User: The target is Plethodontid modulating factor, from Plethodontinae.

Target sequence: MRSTALLIVLVALFSTGEALRCYELDGTIVECEPGNDDICMYFNDGAEEFRRCGMRGECEDIDAIMKTDSTTFQCCSDDLCNA

Starting antibody Fv, each chain numbered sequentially: VH: QVQLPESGPRLVKPSETLSLTCSVSGEPVNRGKVAWTWIRQHPGKGLEWIGNIYLKGKTKYSPSLKTRLTISIDTSKNQFYLRLNSATAADTAVYYCARLRYEFRFSSYQFIAKMVWGQGTTVTVSS VL: DIVMTQSPLSLPVTPGEPASISCRSSQSLLYSGGDTFLDWYLQKPGQSPQLLIYLVSDRDSGVPDRFSGSGSGTYFTLKISRVEAEDVGVYYCMQSLNLPITFGQGTKVEIK

Predicted starting complex, target first:
């Protein structure tokens, strides 16, 4: 007799256990939203500075709109990579 | 205040190229924190994003159109352009150019885009 | 692509009465930083679309406070607390979380 309940439990465990972790600017560690956020970010353009979780492609989008070379940003996908 | 009049032929024959110009006034097209956008509205239907062109010429295209689509920019004329090859009746629409302006939201550390639309121009693809 | 579905598609209203428009997305519009990338636009008769509300509930500058937005995840609502004659037109929800940017079909609001 197959158990549908066991399959549902395994799917739930995979969904909850795979979050990427990133730093915030103050050093706080946060878990990113599973399935949406798959990068960590650091941004500094001299006026604004932040560390957070981000979506894939955000760094390309931010770079595409910046006029100056003084913008520093980092996108990475390893756990705690935005130190 | 930015203005974004669209211009170009109102009638295009099937298999020909649909070409439109957006003439930008009120700010330069090479301004930072902006993307320049084409959107169309099909008869009696909703809106469809076509693509963006960014500072320094980077483009992002709708996947459904990208094989036929070119968006380009001319900073000396303060214009950006839409070129859609191999037109069909399905390309009949009102075409809008638009400006996506990015503003920083401190509470979320996020650049938030706000869109300002041109007047729109009707293009009919018909024999 | 994220599919946006509006209801109703036609909304006849009486001035002074409230109105409500719903928008559903085929997937969550929530970004983990807390912002939900759902905007509302109004296209008045003979005009281009104009931004009303961004990020679910934030009114753009100059938008009257009778307009309010709410919702989360995949279900969103635009409310007009008391409809005025100038509020007629087609209302669109839009998501900008993922490319391609996608819109609802529009809700035509008109005086009955």
């Amino acid at each position: 007799m197959r158990s549908t309940a066991l399959l549902i439990v395994l799917v739930a465990l995979f969904s909850t256990g795979e979050a990427l972790r990133c730093y915030e600017l103050d050093g706080t560690i946060v878990e990113c939203e599973p399935g949406n956020d798959d990068i960590c970010m650091y941004f500094n353009d001299g006026a604004e500075e932040f560390r957070r979780c981000g979506m894939r492609g955000e760094c390309e989008d931010i770079d595409a709109i910046m006029k100056t070379d003084s913008t520093t940003f980092q996108c990475c996908s390893d756990d705690l990579c935005n130190a | 205040q930015v203005q974004l009049p669209e211009s170009g032929p109102r009638l295009v024959k099937p298999s020909e190229t649909l070409s439109l110009t957006c003439s930008v006034s009120g700010e330069p097209v090479n301004r930072g924190k902006v993307a320049w956008t084409w959107i169309r509205q099909h008869p009696g239907k909703g809106l469809e994003w076509i693509g963006n062109i960014y500072l320094k010429g980077k483009t992002k295209y709708s996947p459904s159109l990208k094989t036929r689509l070119t968006i380009s920019i001319d900073t000396s004329k303060n214009q950006f352009y839409l070129r859609l090859n191999s037109a069909t009746a399905a390309d009949t629409a009102v075409y809008y150019c638009a400006r996506l302006r990015y503003e920083f939201r401190f509470s979320s550390y996020q650049f938030i885009a706000k869109m300002v639309w041109g007047q729109g121009t009707t293009v009919t693809v018909s024999s | 692509d994220i599919v946006m579905t509006q209801s109703p598609l036609s909304l006849p209203v009486t001035p002074g009465e409230p109105a409500s428009i719903s928008c559903r997305s085929s997937q969550s519009l929530l970004y983990s930083g807390g912002d939900t990338f759902l905007d509302w636009y109004l296209q008045k008769p003979g005009q281009s679309p104009q931004l009303l509300i961004y990020l679910v509930s934030d009114r753009d500058s100059g938008v009257p406070d009778r307009f309010s937005g709410s919702g989360s995840g995949t279900y969103f609502t635009l409310k007009i607390s008391r409809v005025e004659a100038e509020d007629v037109g087609v209302y669109y929800c839009m998501q900008s979380l993922n490319l391609p940017i996608t819109f609802g079909q529009g809700t035509k609001v008109e005086i009955k």

Expert: All structures and binding outcomes here are computed, not measured.

User: Rate heavy-chain p.Tyr54Trp/p.Lys58Asn/p.Tyr102Trp with light-chain p.Ser32His. On the target, both tyrosines contact Ile65, Tyr54 also meets Ala64, Lys58 grazes Glu60 and Ala64, and Ser32 hydrogen-bonds to Asp37.

Expert: Very harmful, most likely. No reliable complex emerges. The larger rings may crowd the interface, but no substitution can be singled out.

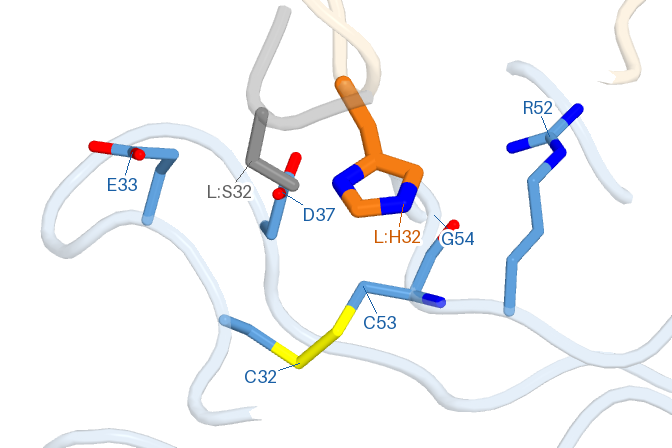
Light-chain p.Ser32His near target Glu33 and Asp37, with the old side chain gray, the new orange and the target blue. Throughout, dashed lines are the polar contacts of just the one model drawn; the text goes by what most predictions agree on, which may be fewer bonds.

User: How would heavy-chain p.Lys56Pro/p.Tyr109Val fare? Lys56 brushes target Asp69, while Tyr109 lies against target Phe50 and hydrogen-bonds through its backbone to Arg52.

Expert: Likely far worse than the parent sequence, with no dependable placement. Valine may cover Phe50 poorly, or proline may distort its loop.

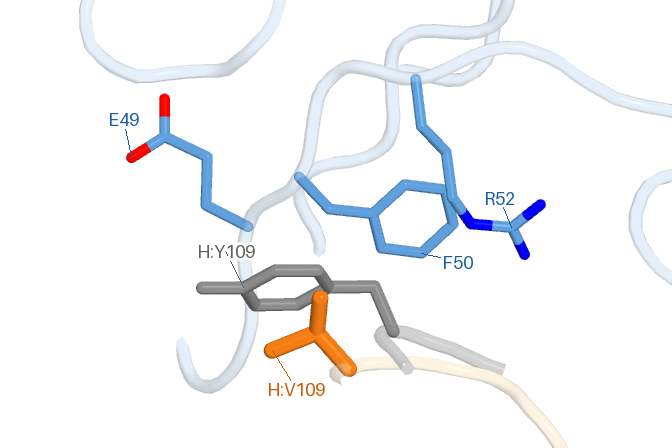
Heavy-chain p.Tyr109Val beside target Phe50 and Arg52.

User: How does heavy-chain p.Gly32Ser with light-chain p.Leu30Phe alter recognition? Gly32 skims target Ile65 and Lys67; Leu30's backbone bonds to target Asn36.

Expert: Predicted recognition is about unchanged, so the parent sequence stays. Ser32 bonds to Ile65's backbone and contacts Lys67, while Phe30 loses the Asn36 bond and only grazes target Glu33. Gain and loss may cancel.

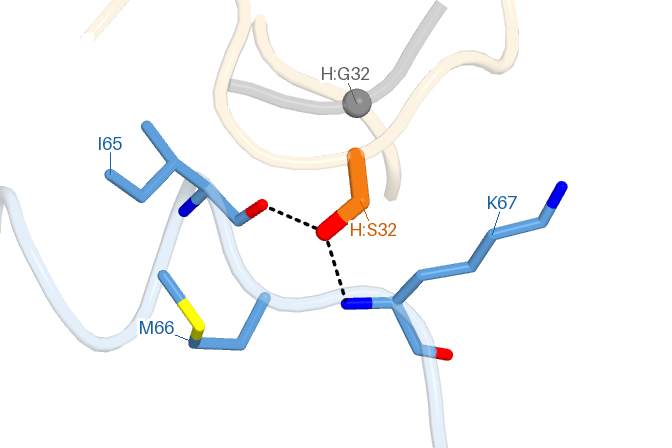
Heavy-chain p.Gly32Ser beside target Ile65 and Lys67.

User: Rate heavy-chain p.Leu55Ala/p.Phe104Thr/p.Phe106Leu with light-chain p.Ser32Asn. On the target, Leu55 contacts Lys67, Phe104 covers Glu48 and Phe50, Phe106 brushes Glu48, and Ser32 bonds to Asp37.

Expert: Strongly harmful, most likely. The mutant has no trustworthy binding mode, perhaps because smaller side chains give up too much nonpolar surface.

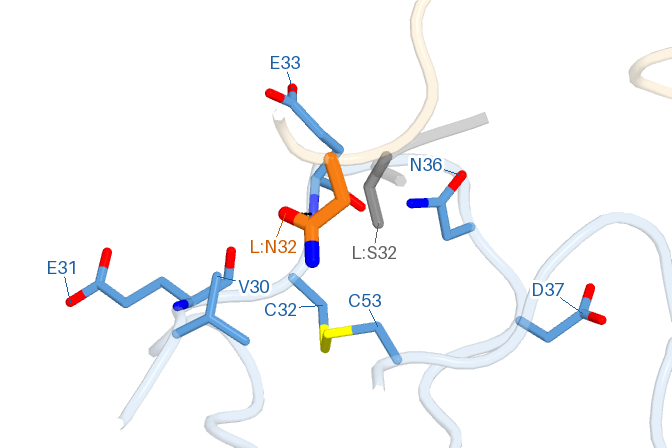
Light-chain p.Ser32Asn near target Asn36 and Asp37.

User: How would heavy-chain p.Leu55Phe/p.Phe104Asn fare, changing those same contacts with target Lys67, Glu48 and Phe50?

Expert: Likely much worse, without a settled pose. Polar asparagine, like threonine, may suit Phe50 poorly, though position 55 changes in both mutants too.

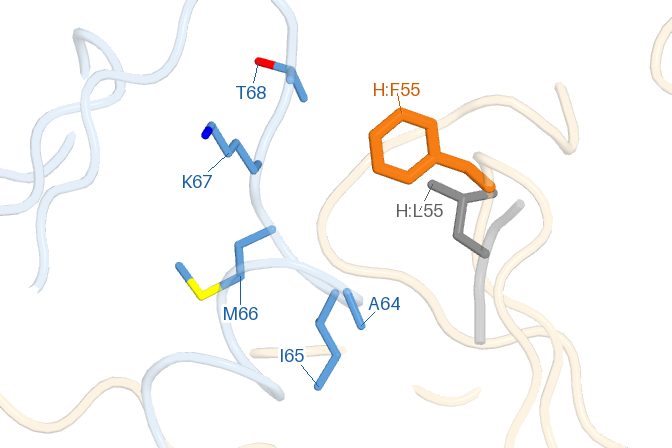
Heavy-chain p.Leu55Phe near target Ile65 and Lys67.

User: How does heavy-chain p.Tyr54Phe/p.Tyr102Leu alter recognition? Both tyrosines rest on target Ile65.

Expert: Predicted recognition worsens, and the pose is uncertain. Both positions stay hydrophobic, so ring shape or the hydroxyls may matter.

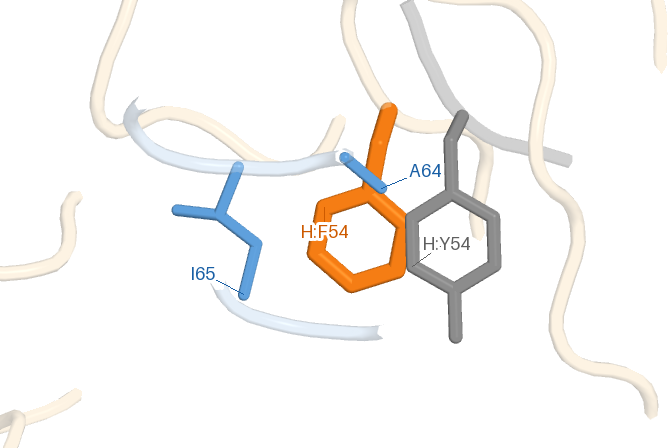
Heavy-chain p.Tyr54Phe beside target Ala64 and Ile65.

User: Rate light-chain p.Tyr31Lys/p.Ser32Gly. Tyr31 lies against target Asp37, Gly54 and Met55, and Ser32 bonds to Asp37 through backbone and side chain.

Expert: Beneficial, most likely, and this becomes the parent sequence. Lys31 keeps the Met55 contact and forms a salt bridge with target Glu58, while Gly32 retains the backbone bond. The charge pairing plausibly outweighs repulsion from nearby target Arg52, though glycine may contribute.

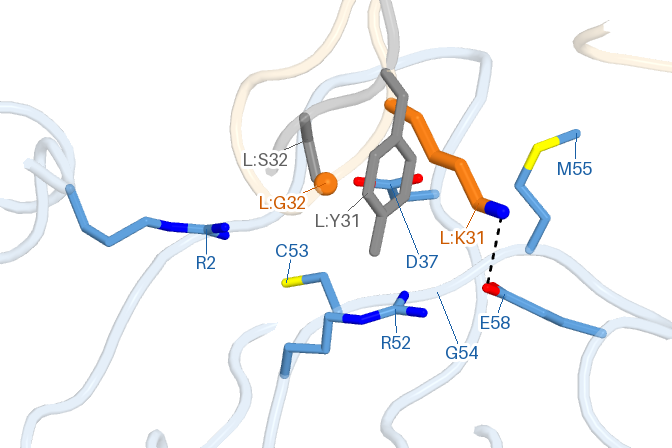
Light-chain p.Tyr31Lys/p.Ser32Gly near target Asp37, Arg52, Met55 and Glu58.

User: How would heavy-chain p.Tyr54Phe with light-chain p.Ser28Gly/p.Leu30Asn/p.Leu97Ile fare? On the target, Tyr54 contacts Ala64 and Ile65, the Ser28 and Leu30 backbones bond to Asn36, Leu30 meets Glu33, and Leu97 touches Met55.

Expert: Likely worse than the parent sequence. Phe54 keeps its contacts, but Gly28 and Ile97 disengage and Asn30 only skims Met55. The loosened light chain may be responsible.

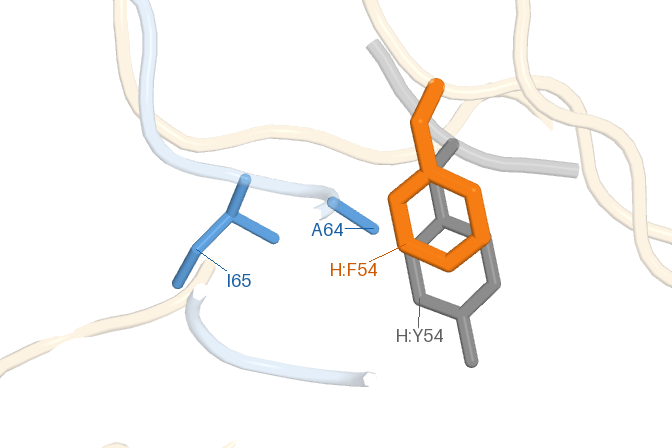
Heavy-chain p.Tyr54Phe with target Ala64 and Ile65.

User: How does heavy-chain p.Gly32Ala/p.Leu55His alter recognition? Gly32 grazes target Ile65 and Lys67, and Leu55 leans on Lys67.

Expert: Predicted recognition improves, and both substitutions carry forward. His55 contacts Ile65 and hydrogen-bonds to the backbones of Ile65 and Lys67, which leucine's side chain cannot do. Ala32 makes only faint contact. Heavy-chain Lys56 gains a bond to target Asp63's backbone and Tyr102 reaches target Met66. The new bonds probably outweigh contacts lost at target Ile62, Asn36 and Glu33.

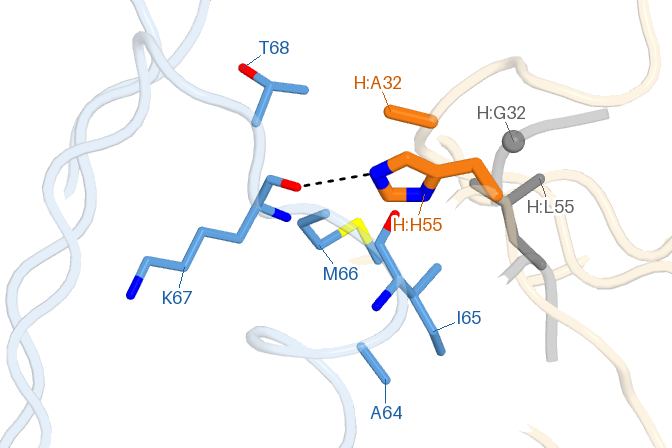
Heavy-chain p.Gly32Ala/p.Leu55His near target Ile65, Met66 and Lys67.

User: Rate heavy-chain p.Tyr54Trp/p.His55Ile/p.Tyr109Phe/p.Phe111Met. Tyr54 and His55 engage the target around Ile65, Tyr109 meets target Phe50 and Arg52, and Phe111 contacts target Phe43 and Met66.

Expert: Very harmful, most likely, with no credible pose. Isoleucine cannot make histidine's hydrogen bonds, but the other substitutions may share the blame.

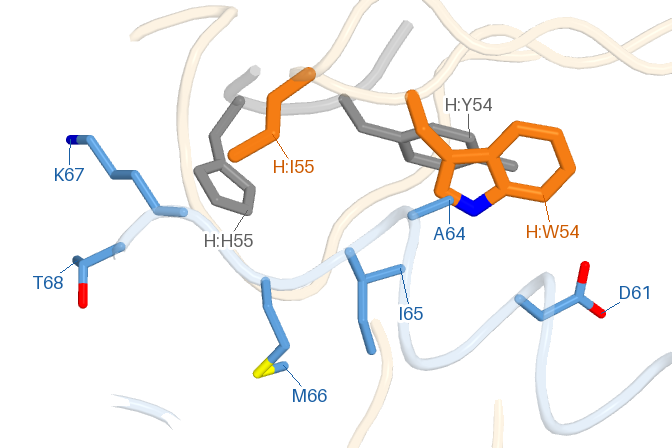
Heavy-chain p.Tyr54Trp/p.His55Ile near target Ala64, Ile65 and Lys67.

User: How would heavy-chain p.Tyr54Phe/p.His55Pro with light-chain p.Leu30Val/p.Gly32Lys fare? The heavy-chain pair engages the target around Ile65; Leu30 and Gly32 now only brush its Asn36 region.

Expert: Likely worse. Phe54 holds its contacts, and Lys32 gains a salt bridge to target Asp38 and a bond to Glu33's backbone. However, Pro55 loses histidine's bonds, Val30 disengages, and heavy-chain Lys60 parts from target Glu60. These losses apparently dominate.

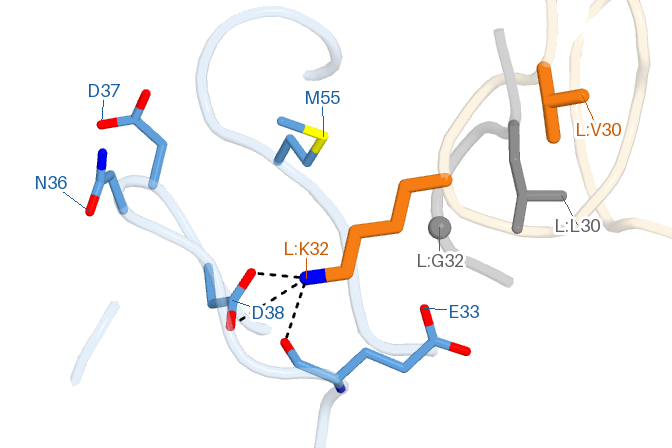
Light-chain p.Leu30Val/p.Gly32Lys near target Glu33, Asn36 and Asp38.

User: How does heavy-chain p.Ala32Ser/p.His55Tyr/p.Tyr102Phe with light-chain p.Leu29Asp alter recognition? Ala32 skims the target around Met66, His55 bonds to its backbone, Tyr102 contacts its Ile65 and Met66, and Leu29 has no stable partner.

Expert: Predicted recognition worsens sharply, leaving no reliable complex. Tyrosine may be too long to reproduce histidine's bonds, though its effect is not isolated.

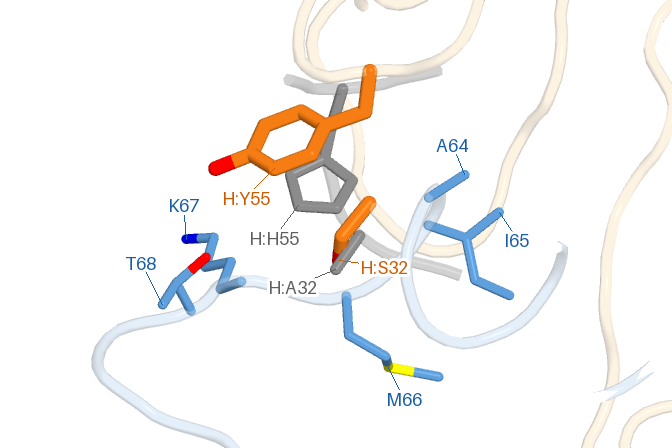
Heavy-chain p.Ala32Ser/p.His55Tyr near target Ile65 and Lys67.

User: Rate heavy-chain p.Lys33Gly/p.Phe111Leu. On the target, Lys33 pairs with Asp45, contacts Met66 and bonds backbone to backbone with Ile65; Phe111 contacts Phe43 and Met66.

Expert: Neutral, most likely, so the parent sequence stays. Gly33 keeps only the backbone bond, Leu111 keeps only Met66, and heavy-chain Tyr102 loses Met66. Heavy-chain Phe104 may compensate by reaching target Phe43, Ile62 and Met66.

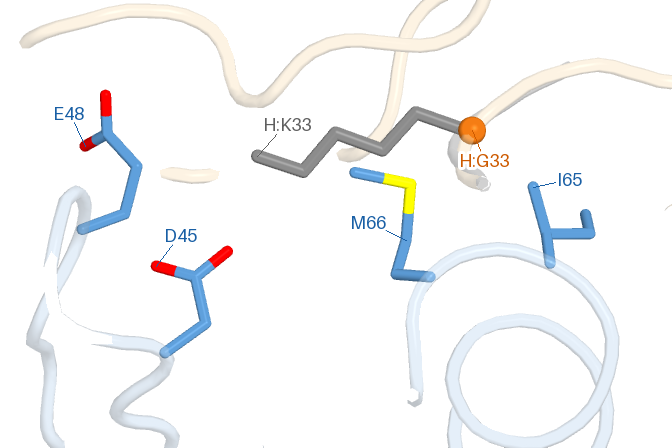
Heavy-chain p.Lys33Gly near target Asp45, Ile65 and Met66.

User: How would heavy-chain p.Lys33Gly/p.Tyr109Phe fare? Lys33 has those same partners, and Tyr109 engages target Phe50 and Arg52.

Expert: Likely worse. Gly33 again keeps only its backbone bond, and heavy-chain Tyr102 loses target Met66. Yet Phe109 preserves tyrosine's contacts and heavy-chain Phe111 adds target Phe50 and Ile62, so the contacts do not clearly explain the decline.

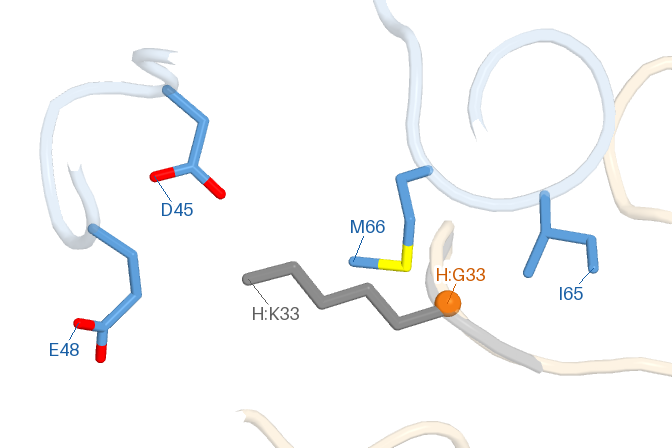
Heavy-chain p.Lys33Gly with target Asp45, Ile65 and Met66.

User: How does heavy-chain p.Lys33Gly/p.Lys60Tyr/p.Phe104Leu/p.Phe106Tyr alter recognition? On the target, Lys33 engages Asp45, Ile65 and Met66, Lys60 pairs with Glu60, Phe104 covers Glu48 and Phe50, and Phe106 contacts Glu48.

Expert: Predicted recognition improves, giving a new parent sequence. Tyr106 adds a hydrogen bond to Glu48, Leu104 preserves phenylalanine's contacts, and Gly33 keeps its backbone bond. Both lysines' salt bridges go, and Tyr60 merely grazes target Ala64. Heavy-chain Phe111 gains Phe50 and Ile62 while Tyr102 loses Met66, but that also happens in the previous mutant. The new hydroxyl is therefore a plausible contributor, though not isolated.

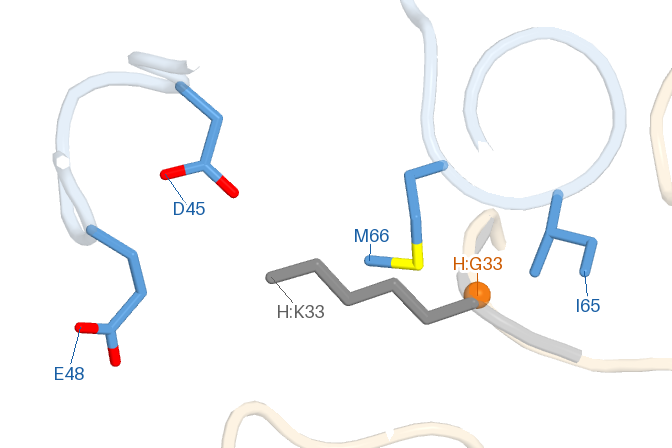
Heavy-chain p.Lys33Gly near target Asp45, Glu48, Ile65 and Met66.

User: Which design is best overall?

Expert: That mutant, predicted to bind far better than the start, with moderate confidence in its interface. It carries heavy-chain p.Gly32Ala/p.Lys33Gly/p.Leu55His/p.Lys60Tyr/p.Phe104Leu/p.Phe106Tyr and light-chain p.Tyr31Lys/p.Ser32Gly.

Its sequence: VH: QVQLPESGPRLVKPSETLSLTCSVSGEPVNRAGVAWTWIRQHPGKGLEWIGNIYHKGKTYYSPSLKTRLTISIDTSKNQFYLRLNSATAADTAVYYCARLRYELRYSSYQFIAKMVWGQGTTVTVSS VL: DIVMTQSPLSLPVTPGEPASISCRSSQSLLKGGGDTFLDWYLQKPGQSPQLLIYLVSDRDSGVPDRFSGSGSGTYFTLKISRVEAEDVGVYYCMQSLNLPITFGQGTKVEIK

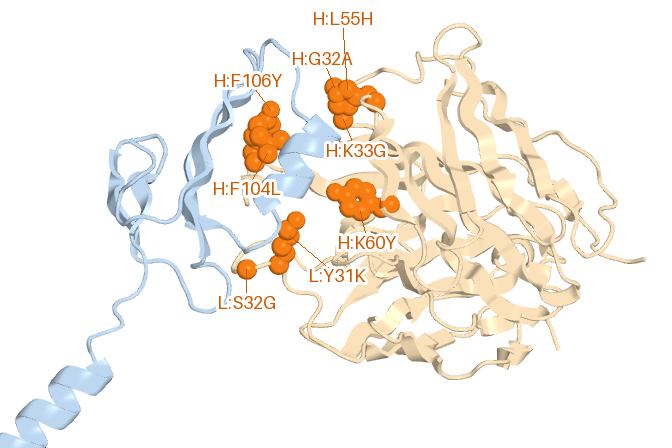
The final complex, target pale blue and binder pale orange, with side chains that differ from the start as orange spheres.

User: What does this target want from a binder?

Expert: The predictions favor hydrophobic cover for target Phe43, Phe50, Ile62 and Met66, supplied by heavy-chain Leu104, Tyr109 and Phe111, with heavy-chain Tyr54 and Tyr102 against target Ile65. They also favor hydrogen bonds to the target backbone from Asp63 to Lys67, through heavy-chain His55, Lys56 and the backbone at position 33. Target Glu58 suits a positive side chain at light-chain 31, and target Glu48 a hydroxyl at heavy-chain 106. Salt bridges to target Asp45 and Glu60 appear dispensable.

Avoid replacing heavy-chain Tyr54, His55, Tyr102 or Tyr109, or putting small polar residues at heavy-chain 104. Every such mutant is predicted to fare worse, although each also carries other substitutions.